Biochemist: The target is a DUF2141 domain-containing protein from Caulobacteraceae: MLFLAAALLLLTTQAAPADSSVVVTFETGARTGSVMVALYDSEAAYNGGPAVARLAVPADGPVVARFDHLPAGDYAVKAFHDVNGDGRMNANPFGIPIEPYAFSNNAVGNMGPARWAAARFPVSGQTAQTISIR

The starting binder is a nanobody: EVQLVESGGGLVQAGGSLGLSCSASGLDFSDYSMGWYRQAPGKQREFVARISKKGLTLYADTVKGRFTISRDNAKNTVYLQMNSLKPEDTAVYYCSSLKGFFIQYWGQGTLVTVSS

A model of the two together, with the target as the first chain:
Amino acid sequence: MLFLAAALLLLTTQAAPADSSVVVTFETGARTGSVMVALYDSEAAYNGGPAVARLAVPADGPVVARFDHLPAGDYAVKAFHDVNGDGRMNANPFGIPIEPYAFSNNAVGNMGPARWAAARFPVSGQTAQTISIR
Amino acid sequence: EVQLVESGGGLVQAGGSLGLSCSASGLDFSDYSMGWYRQAPGKQREFVARISKKGLTLYADTVKGRFTISRDNAKNTVYLQMNSLKPEDTAVYYCSSLKGFFIQYWGQGTLVTVSS
């Protein structure tokens, strides 16, 4: 009578490998100031939580934001072009920016930010986005 | 947890009036612009009206002169008074809040049906 010993599989909980990257190329209208870029790694973060990473990219040359060492998953980008270089998103009294802004997938909002479902994109390995921000 | 809860939807005859309200919780209401959107069957969600935290109002051209947005910060509530209703105003109406442009919350909506 042969008894198979049940092997106890020890599942070690490890953080997901952080070897993915996102490269965002922005197509700008103005060449002054900086494009302020925020990367979000969940719907909750996108809707009012913290960005996982932020970059400011000068607009007087190629506007490329690179985010390295990311776990695979869904991400979204919010950006605005701080054209006058004051470090602020200038907006009208209703909170709508008067400077250019954009979202990943070139997603469009309606008098507000694009929704997560439209802006999210999967990241596994090397992932690129091209975003028009004018 | 932020919650926006719409109420006041229902069936109304063309030419009639209906008042909507939206109660907000889990946010500092006075820091937000508040607004109304609507979505008719088979169409994209469209902007209806907004009221800034300082009380300035903005309306879509299709509702200007017929709809009035207001807010009561003591009650954490935004209102939409809809007058001279038309069948094309039939939609699910959504409350929305906006802060710093990038922070936007939504309610689950309330159905308004305008019959001819």

All structures and outcomes here come from comparing computed predictions, not from measurements.

Does lysine in place of the binder's Phe102, numbering sequentially along each chain, make it a weaker binder?

Structural biologist: Yes, far weaker in the prediction, with no reliable pose. In CDR3, Phe102 rests against the target's Lys78, Phe80, Met89 and Phe103, and its backbone hydrogen-bonds to that lysine. A charge probably suits this largely nonpolar patch poorly.

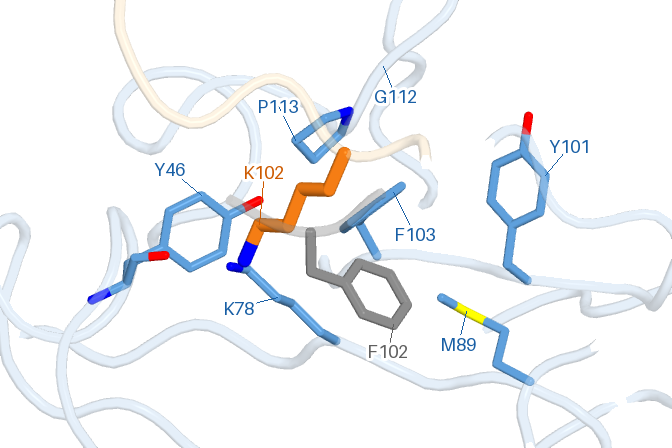
Lysine (orange) in place of Phe102 (gray), overlaid on the earlier pose, with target residues including Lys78, Met89 and Phe103 (blue). In every panel, a dashed line is a polar contact in that particular model; the text follows the consensus of the predictions, so the two can differ.

Biochemist: Is the variant with glutamate in place of Ser30 going to bind worse?

Structural biologist: No, it is predicted to bind about equally. Neither CDR1 residue touches the target steadily. Elsewhere, binder Arg45 loses its hydrogen bond to target Asn110, and binder Arg50 its packing against target Met111. Serine stays.

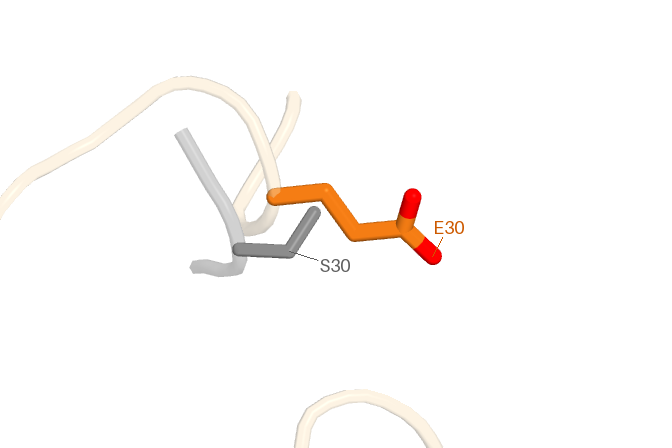
Glutamate in place of Ser30, with no target residue nearby.

Biochemist: Is the interaction likely to be reinforced by tryptophan in place of Ser52?

Structural biologist: No, likely undermined severely, and the binder cannot be placed confidently. Ser52 in CDR2 sits against the target's Phe94, probably leaving no room for a bulky ring.

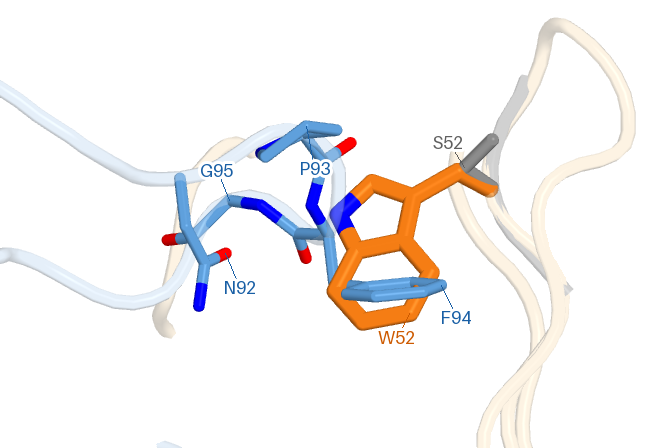
Tryptophan in place of Ser52, overlaid on the earlier pose beside target Pro93 and Phe94.

Biochemist: Do glutamine in place of Arg50 and lysine in place of Ser52 weaken binding?

Structural biologist: Yes, predicted binding is much weaker, without a dependable pose. Both original residues touch target Phe94, and Arg50 also lies against target Met111 and hydrogen-bonds to its backbone. Either substitution could be responsible.

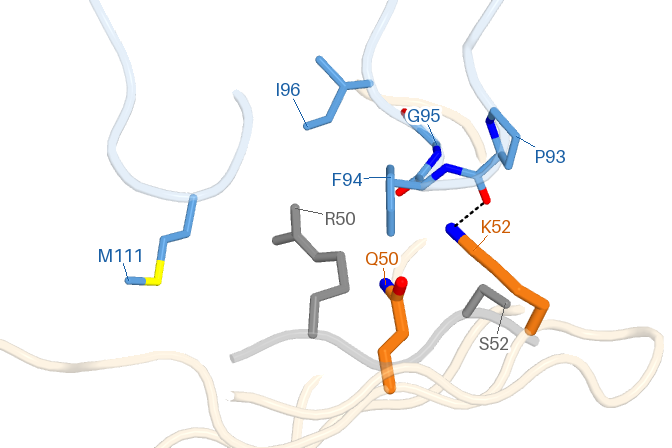
Glutamine and lysine in place of Arg50 and Ser52, near target Phe94 and Met111.

Biochemist: Will the variant with phenylalanine in place of Leu56 bind worse?

Structural biologist: No, about equally, as modelled. This CDR2 leucine touches the target's Pro93 and Phe94, while phenylalanine keeps only the Phe94 contact. The larger ring offers no evident advantage, so leucine stays.

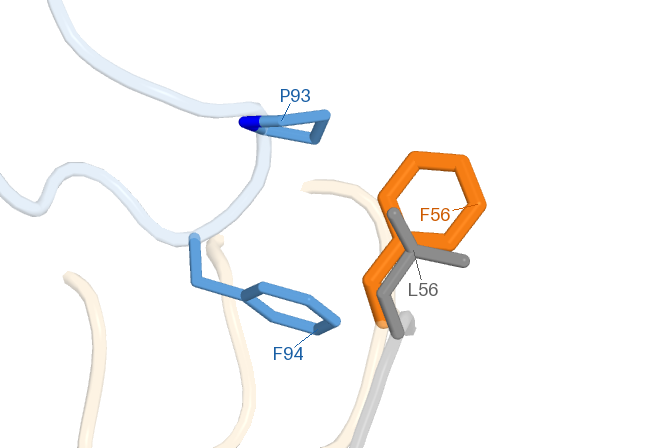
Phenylalanine in place of Leu56, near target Pro93 and Phe94.

Biochemist: Are isoleucine in place of Leu56 and aspartate in place of Ile103 likely to reinforce the interaction?

Structural biologist: No, they are expected to undermine it, and the pose becomes uncertain. Altered branching beside target Pro93 and Phe94 might hurt, as might a charge where Ile103 meets target Gly48.

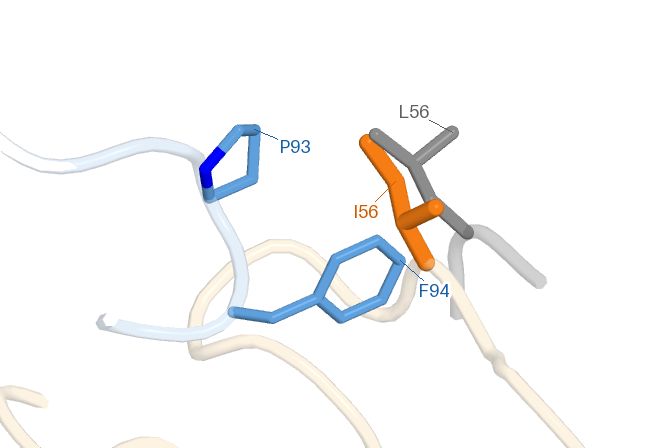
Isoleucine in place of Leu56, near target Pro93 and Phe94.

Biochemist: Does glutamate in place of Gln104 make this a weaker binder?

Structural biologist: Yes, it is predicted to be weaker, with no trustworthy placement. Gln104 lies against the target's Pro113. Glutamate has nearly the same shape, which suggests its charge is the problem.

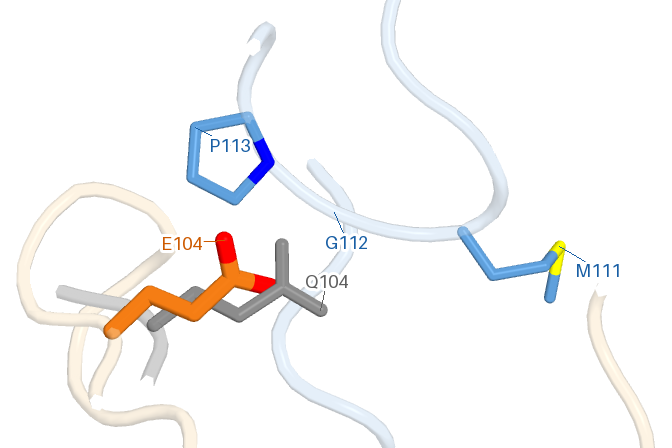
Glutamate in place of Gln104, near target Pro113.

Biochemist: Is the variant with glycine in place of Phe102 going to bind worse?

Structural biologist: Yes, worse in the prediction, and its pose is unresolved. Glycine removes the ring that meets target Phe80, Met89 and Phe103, and may also loosen the loop.

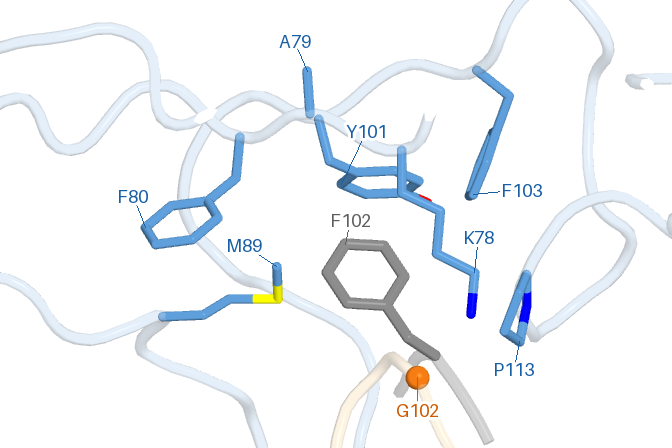
Glycine in place of Phe102, near target Phe80, Met89 and Phe103.

Biochemist: Is binding likely to be reinforced by lysine in place of Leu58 and tryptophan in place of Phe101?

Structural biologist: No, likely greatly undermined, leaving no convincing pose. Leu58 touches target Phe94, while Phe101 nestles among target residues including Ile96, Pro97, Tyr101 and Phe103. Charge at the first site or crowding at the second could explain it.

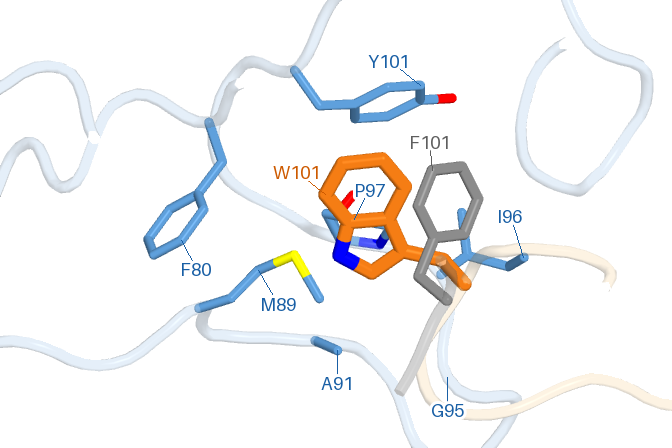
Tryptophan in place of Phe101, overlaid on the earlier pose beside target Ile96, Pro97 and Tyr101.

Biochemist: Does methionine in place of Leu58 weaken the binder?

Structural biologist: No, computed binding is essentially unchanged. Methionine, also nonpolar, keeps the contact with target Phe94 and reaches target Met111 without evident gain. Leucine stays.

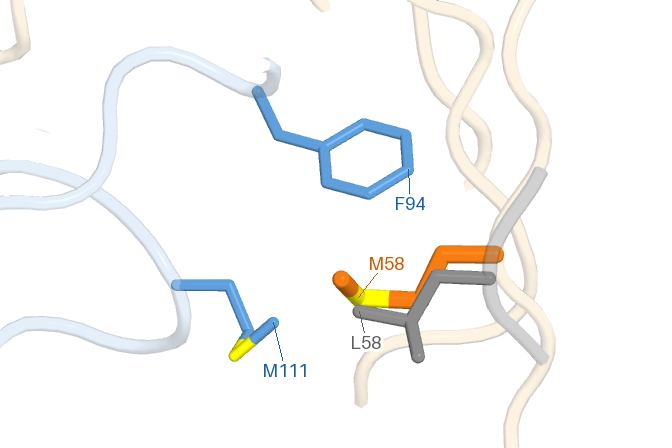
Methionine in place of Leu58, near target Phe94 and Met111.

Biochemist: With tyrosine in place of Leu56 and arginine in place of Leu98, will it bind worse?

Structural biologist: Yes, it is expected to, and no clear pose emerges. Leu56 meets target Pro93 and Phe94, and Leu98 in CDR3 meets target Pro113. Larger, more polar residues may fit these surfaces badly, though this trial cannot separate the substitutions.

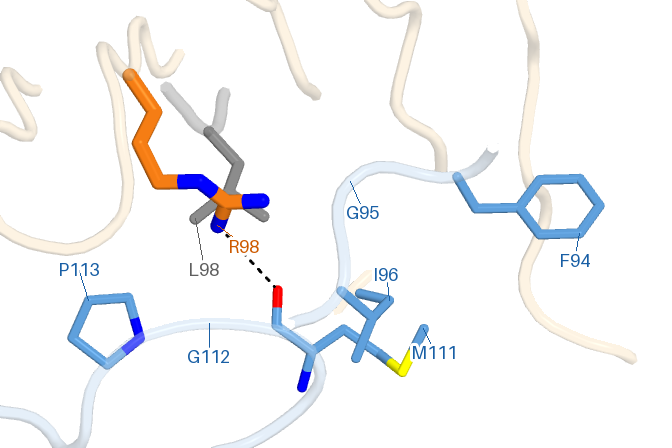
Arginine in place of Leu98, near target Gly95 and Pro113.

Biochemist: Is the interaction likely to be reinforced by aspartate in place of Ser30 and proline in place of Tyr105?

Structural biologist: Yes, likely reinforced, making this the best design so far. Position 30 still has no steady contact, and proline merely grazes target Asn47, whose backbone the tyrosine hydrogen-bonds to. Binder Arg45 trades its hydrogen bond to target Asn110 for packing against target Arg115, and binder Ile103 loses contact with target Gly48. These contacts don't explain the gain.

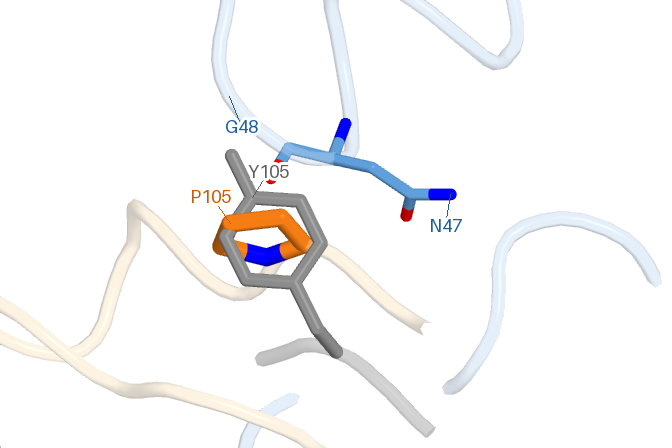
Proline in place of Tyr105, near target Asn47 and Gly48.

Biochemist: Does valine in place of Leu98 make that new design a weaker binder?

Structural biologist: Yes, much weaker by prediction, with no reliable pose. Here Leu98 only brushes target Phe94, Gly95, Ile96 and Pro113, so contacts hardly account for so large a loss. Leucine may support the shape of CDR3.

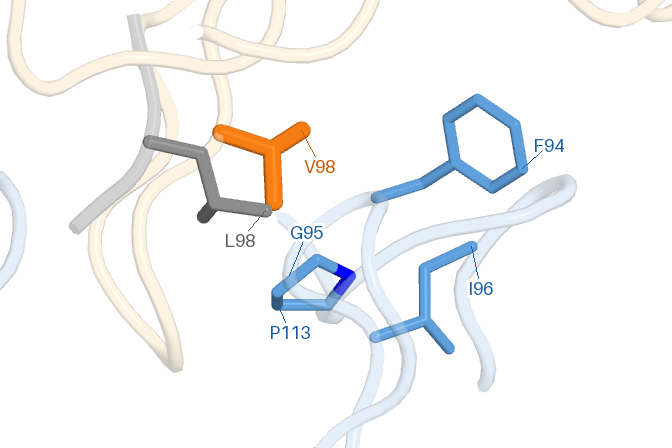
Valine in place of Leu98, near target Phe94, Gly95, Ile96 and Pro113.

Biochemist: Is the best design so far going to bind worse with methionine in place of Leu58?

Structural biologist: No, about equally in the model. Both residues touch target Phe94 and Met111 and seem interchangeable, so leucine remains.

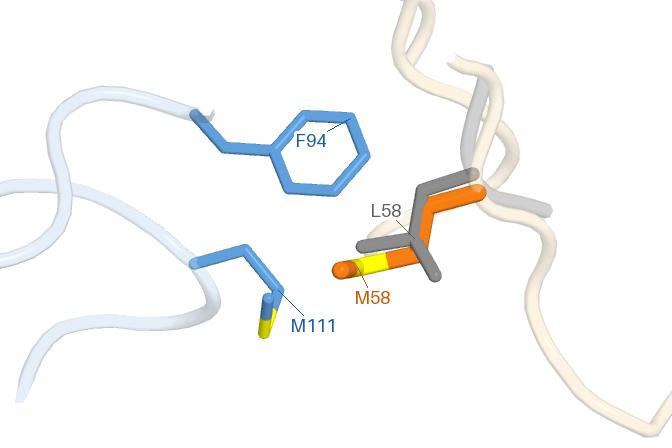
Methionine in place of Leu58, beside target Phe94 and Met111.

Biochemist: Is arginine in place of Leu98, on its own, likely to reinforce the interaction?

Structural biologist: No, it is predicted to undermine it sharply, leaving the placement uncertain. A long, charged side chain probably cannot fit where leucine skims target Phe94, Gly95, Ile96 and Pro113.

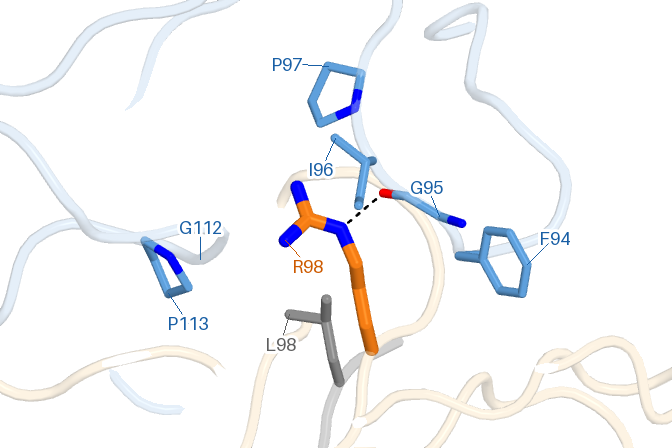
Arginine in place of Leu98, near target Phe94, Ile96 and Pro113.

Biochemist: Does proline in place of Ser33 make the binder weaker?

Structural biologist: No, far stronger in the prediction, and this becomes the best design so far. In CDR1, serine scarcely reaches target Phe94, whereas proline packs against it. Binder Arg50 gains a hydrogen bond to that residue's backbone, and binder Ser52 and Leu98 settle against target Pro93 and Gly95, respectively, although binder Arg45 leaves target Arg115. Proline plausibly offers the aromatic ring a rigid, nonpolar surface.

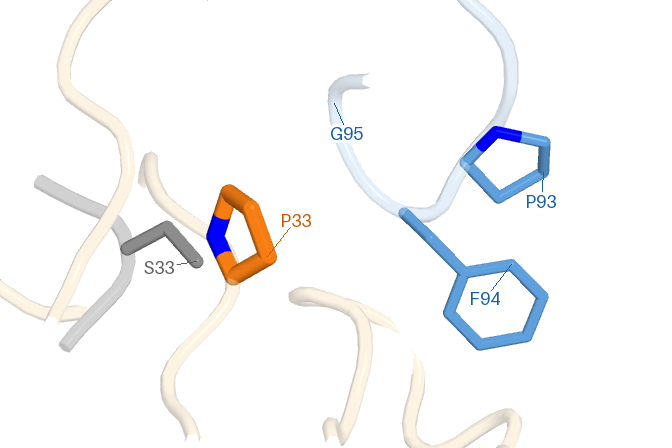
Proline in place of Ser33, near target Pro93, Phe94 and Gly95.

Biochemist: Is the variant with tyrosine back in place of Pro105 going to bind worse?

Structural biologist: No, it is predicted to bind better, so tyrosine is carried forward. Neither residue contacts the target steadily here, leaving the cause unclear. The earlier paired gain may owe something to binder Asp30, but no trial isolates it.

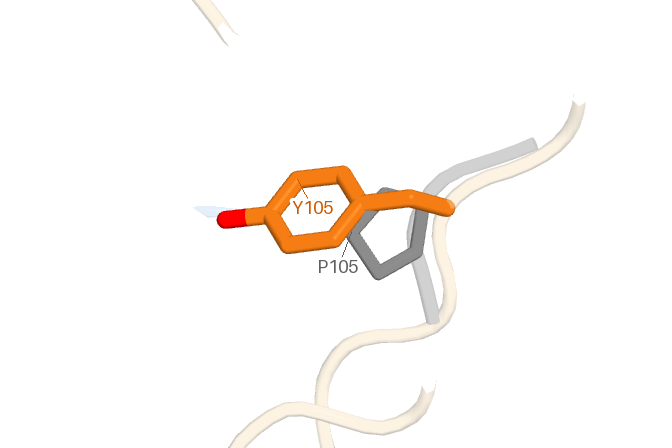
Tyrosine in place of Pro105, with no target residue nearby.

Biochemist: Is the interaction likely to be reinforced by isoleucine in place of Pro33?

Structural biologist: No, likely undermined. Isoleucine still touches target Phe94, and binder Phe101 even gains contact with target Met89. This suggests proline's shape or rigidity matters beyond being nonpolar, and proline stays.

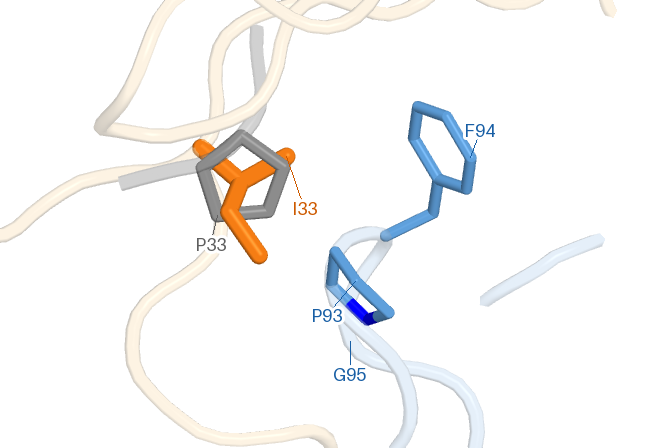
Isoleucine in place of Pro33, near target Pro93, Phe94 and Gly95.

Biochemist: Which design is best overall?

Structural biologist: The one with aspartate in place of Ser30 and proline in place of Ser33. Its interface is confidently modelled, and it is predicted to bind far better than the starting design: EVQLVESGGGLVQAGGSLGLSCSASGLDFDDYPMGWYRQAPGKQREFVARISKKGLTLYADTVKGRFTISRDNAKNTVYLQMNSLKPEDTAVYYCSSLKGFFIQYWGQGTLVTVSS

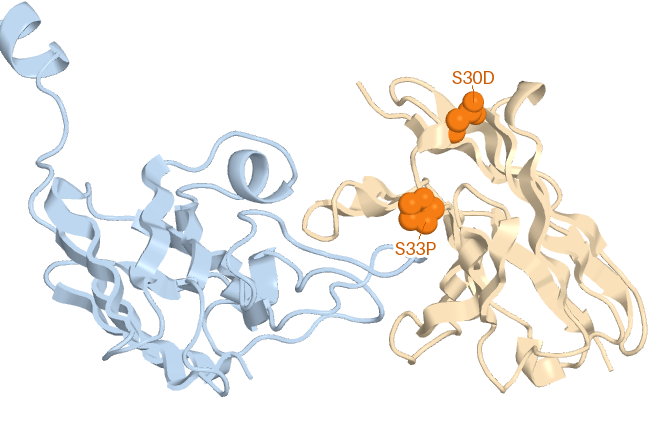
The final complex, with the target pale blue, the binder pale orange and its substituted Asp30 and Pro33 side chains as orange spheres.

Biochemist: What does this target want from a binder?

Structural biologist: The predictions favor a snug, mostly nonpolar cradle around the target's Phe94. On the binder, that means proline at 33, a small residue such as serine at 52, leucine or phenylalanine at 56, and leucine or methionine at 58. Binder Arg50 hydrogen-bonds to the backbone of target Phe94 and Met111, while the untested framework residues Tyr37, Arg45 and Phe47 engage target Asn110 or Met111.

In CDR3, they favor phenylalanine at 102 against target Phe80, Met89 and Phe103, leucine at 98, and neutral glutamine at 104. Binder Phe101 and Ile103 also look worth keeping, though each changes only alongside another substitution. They disfavor bulk at 52, valine at 98, glycine at 102, and the charged residues tried at 98, 102 and 104.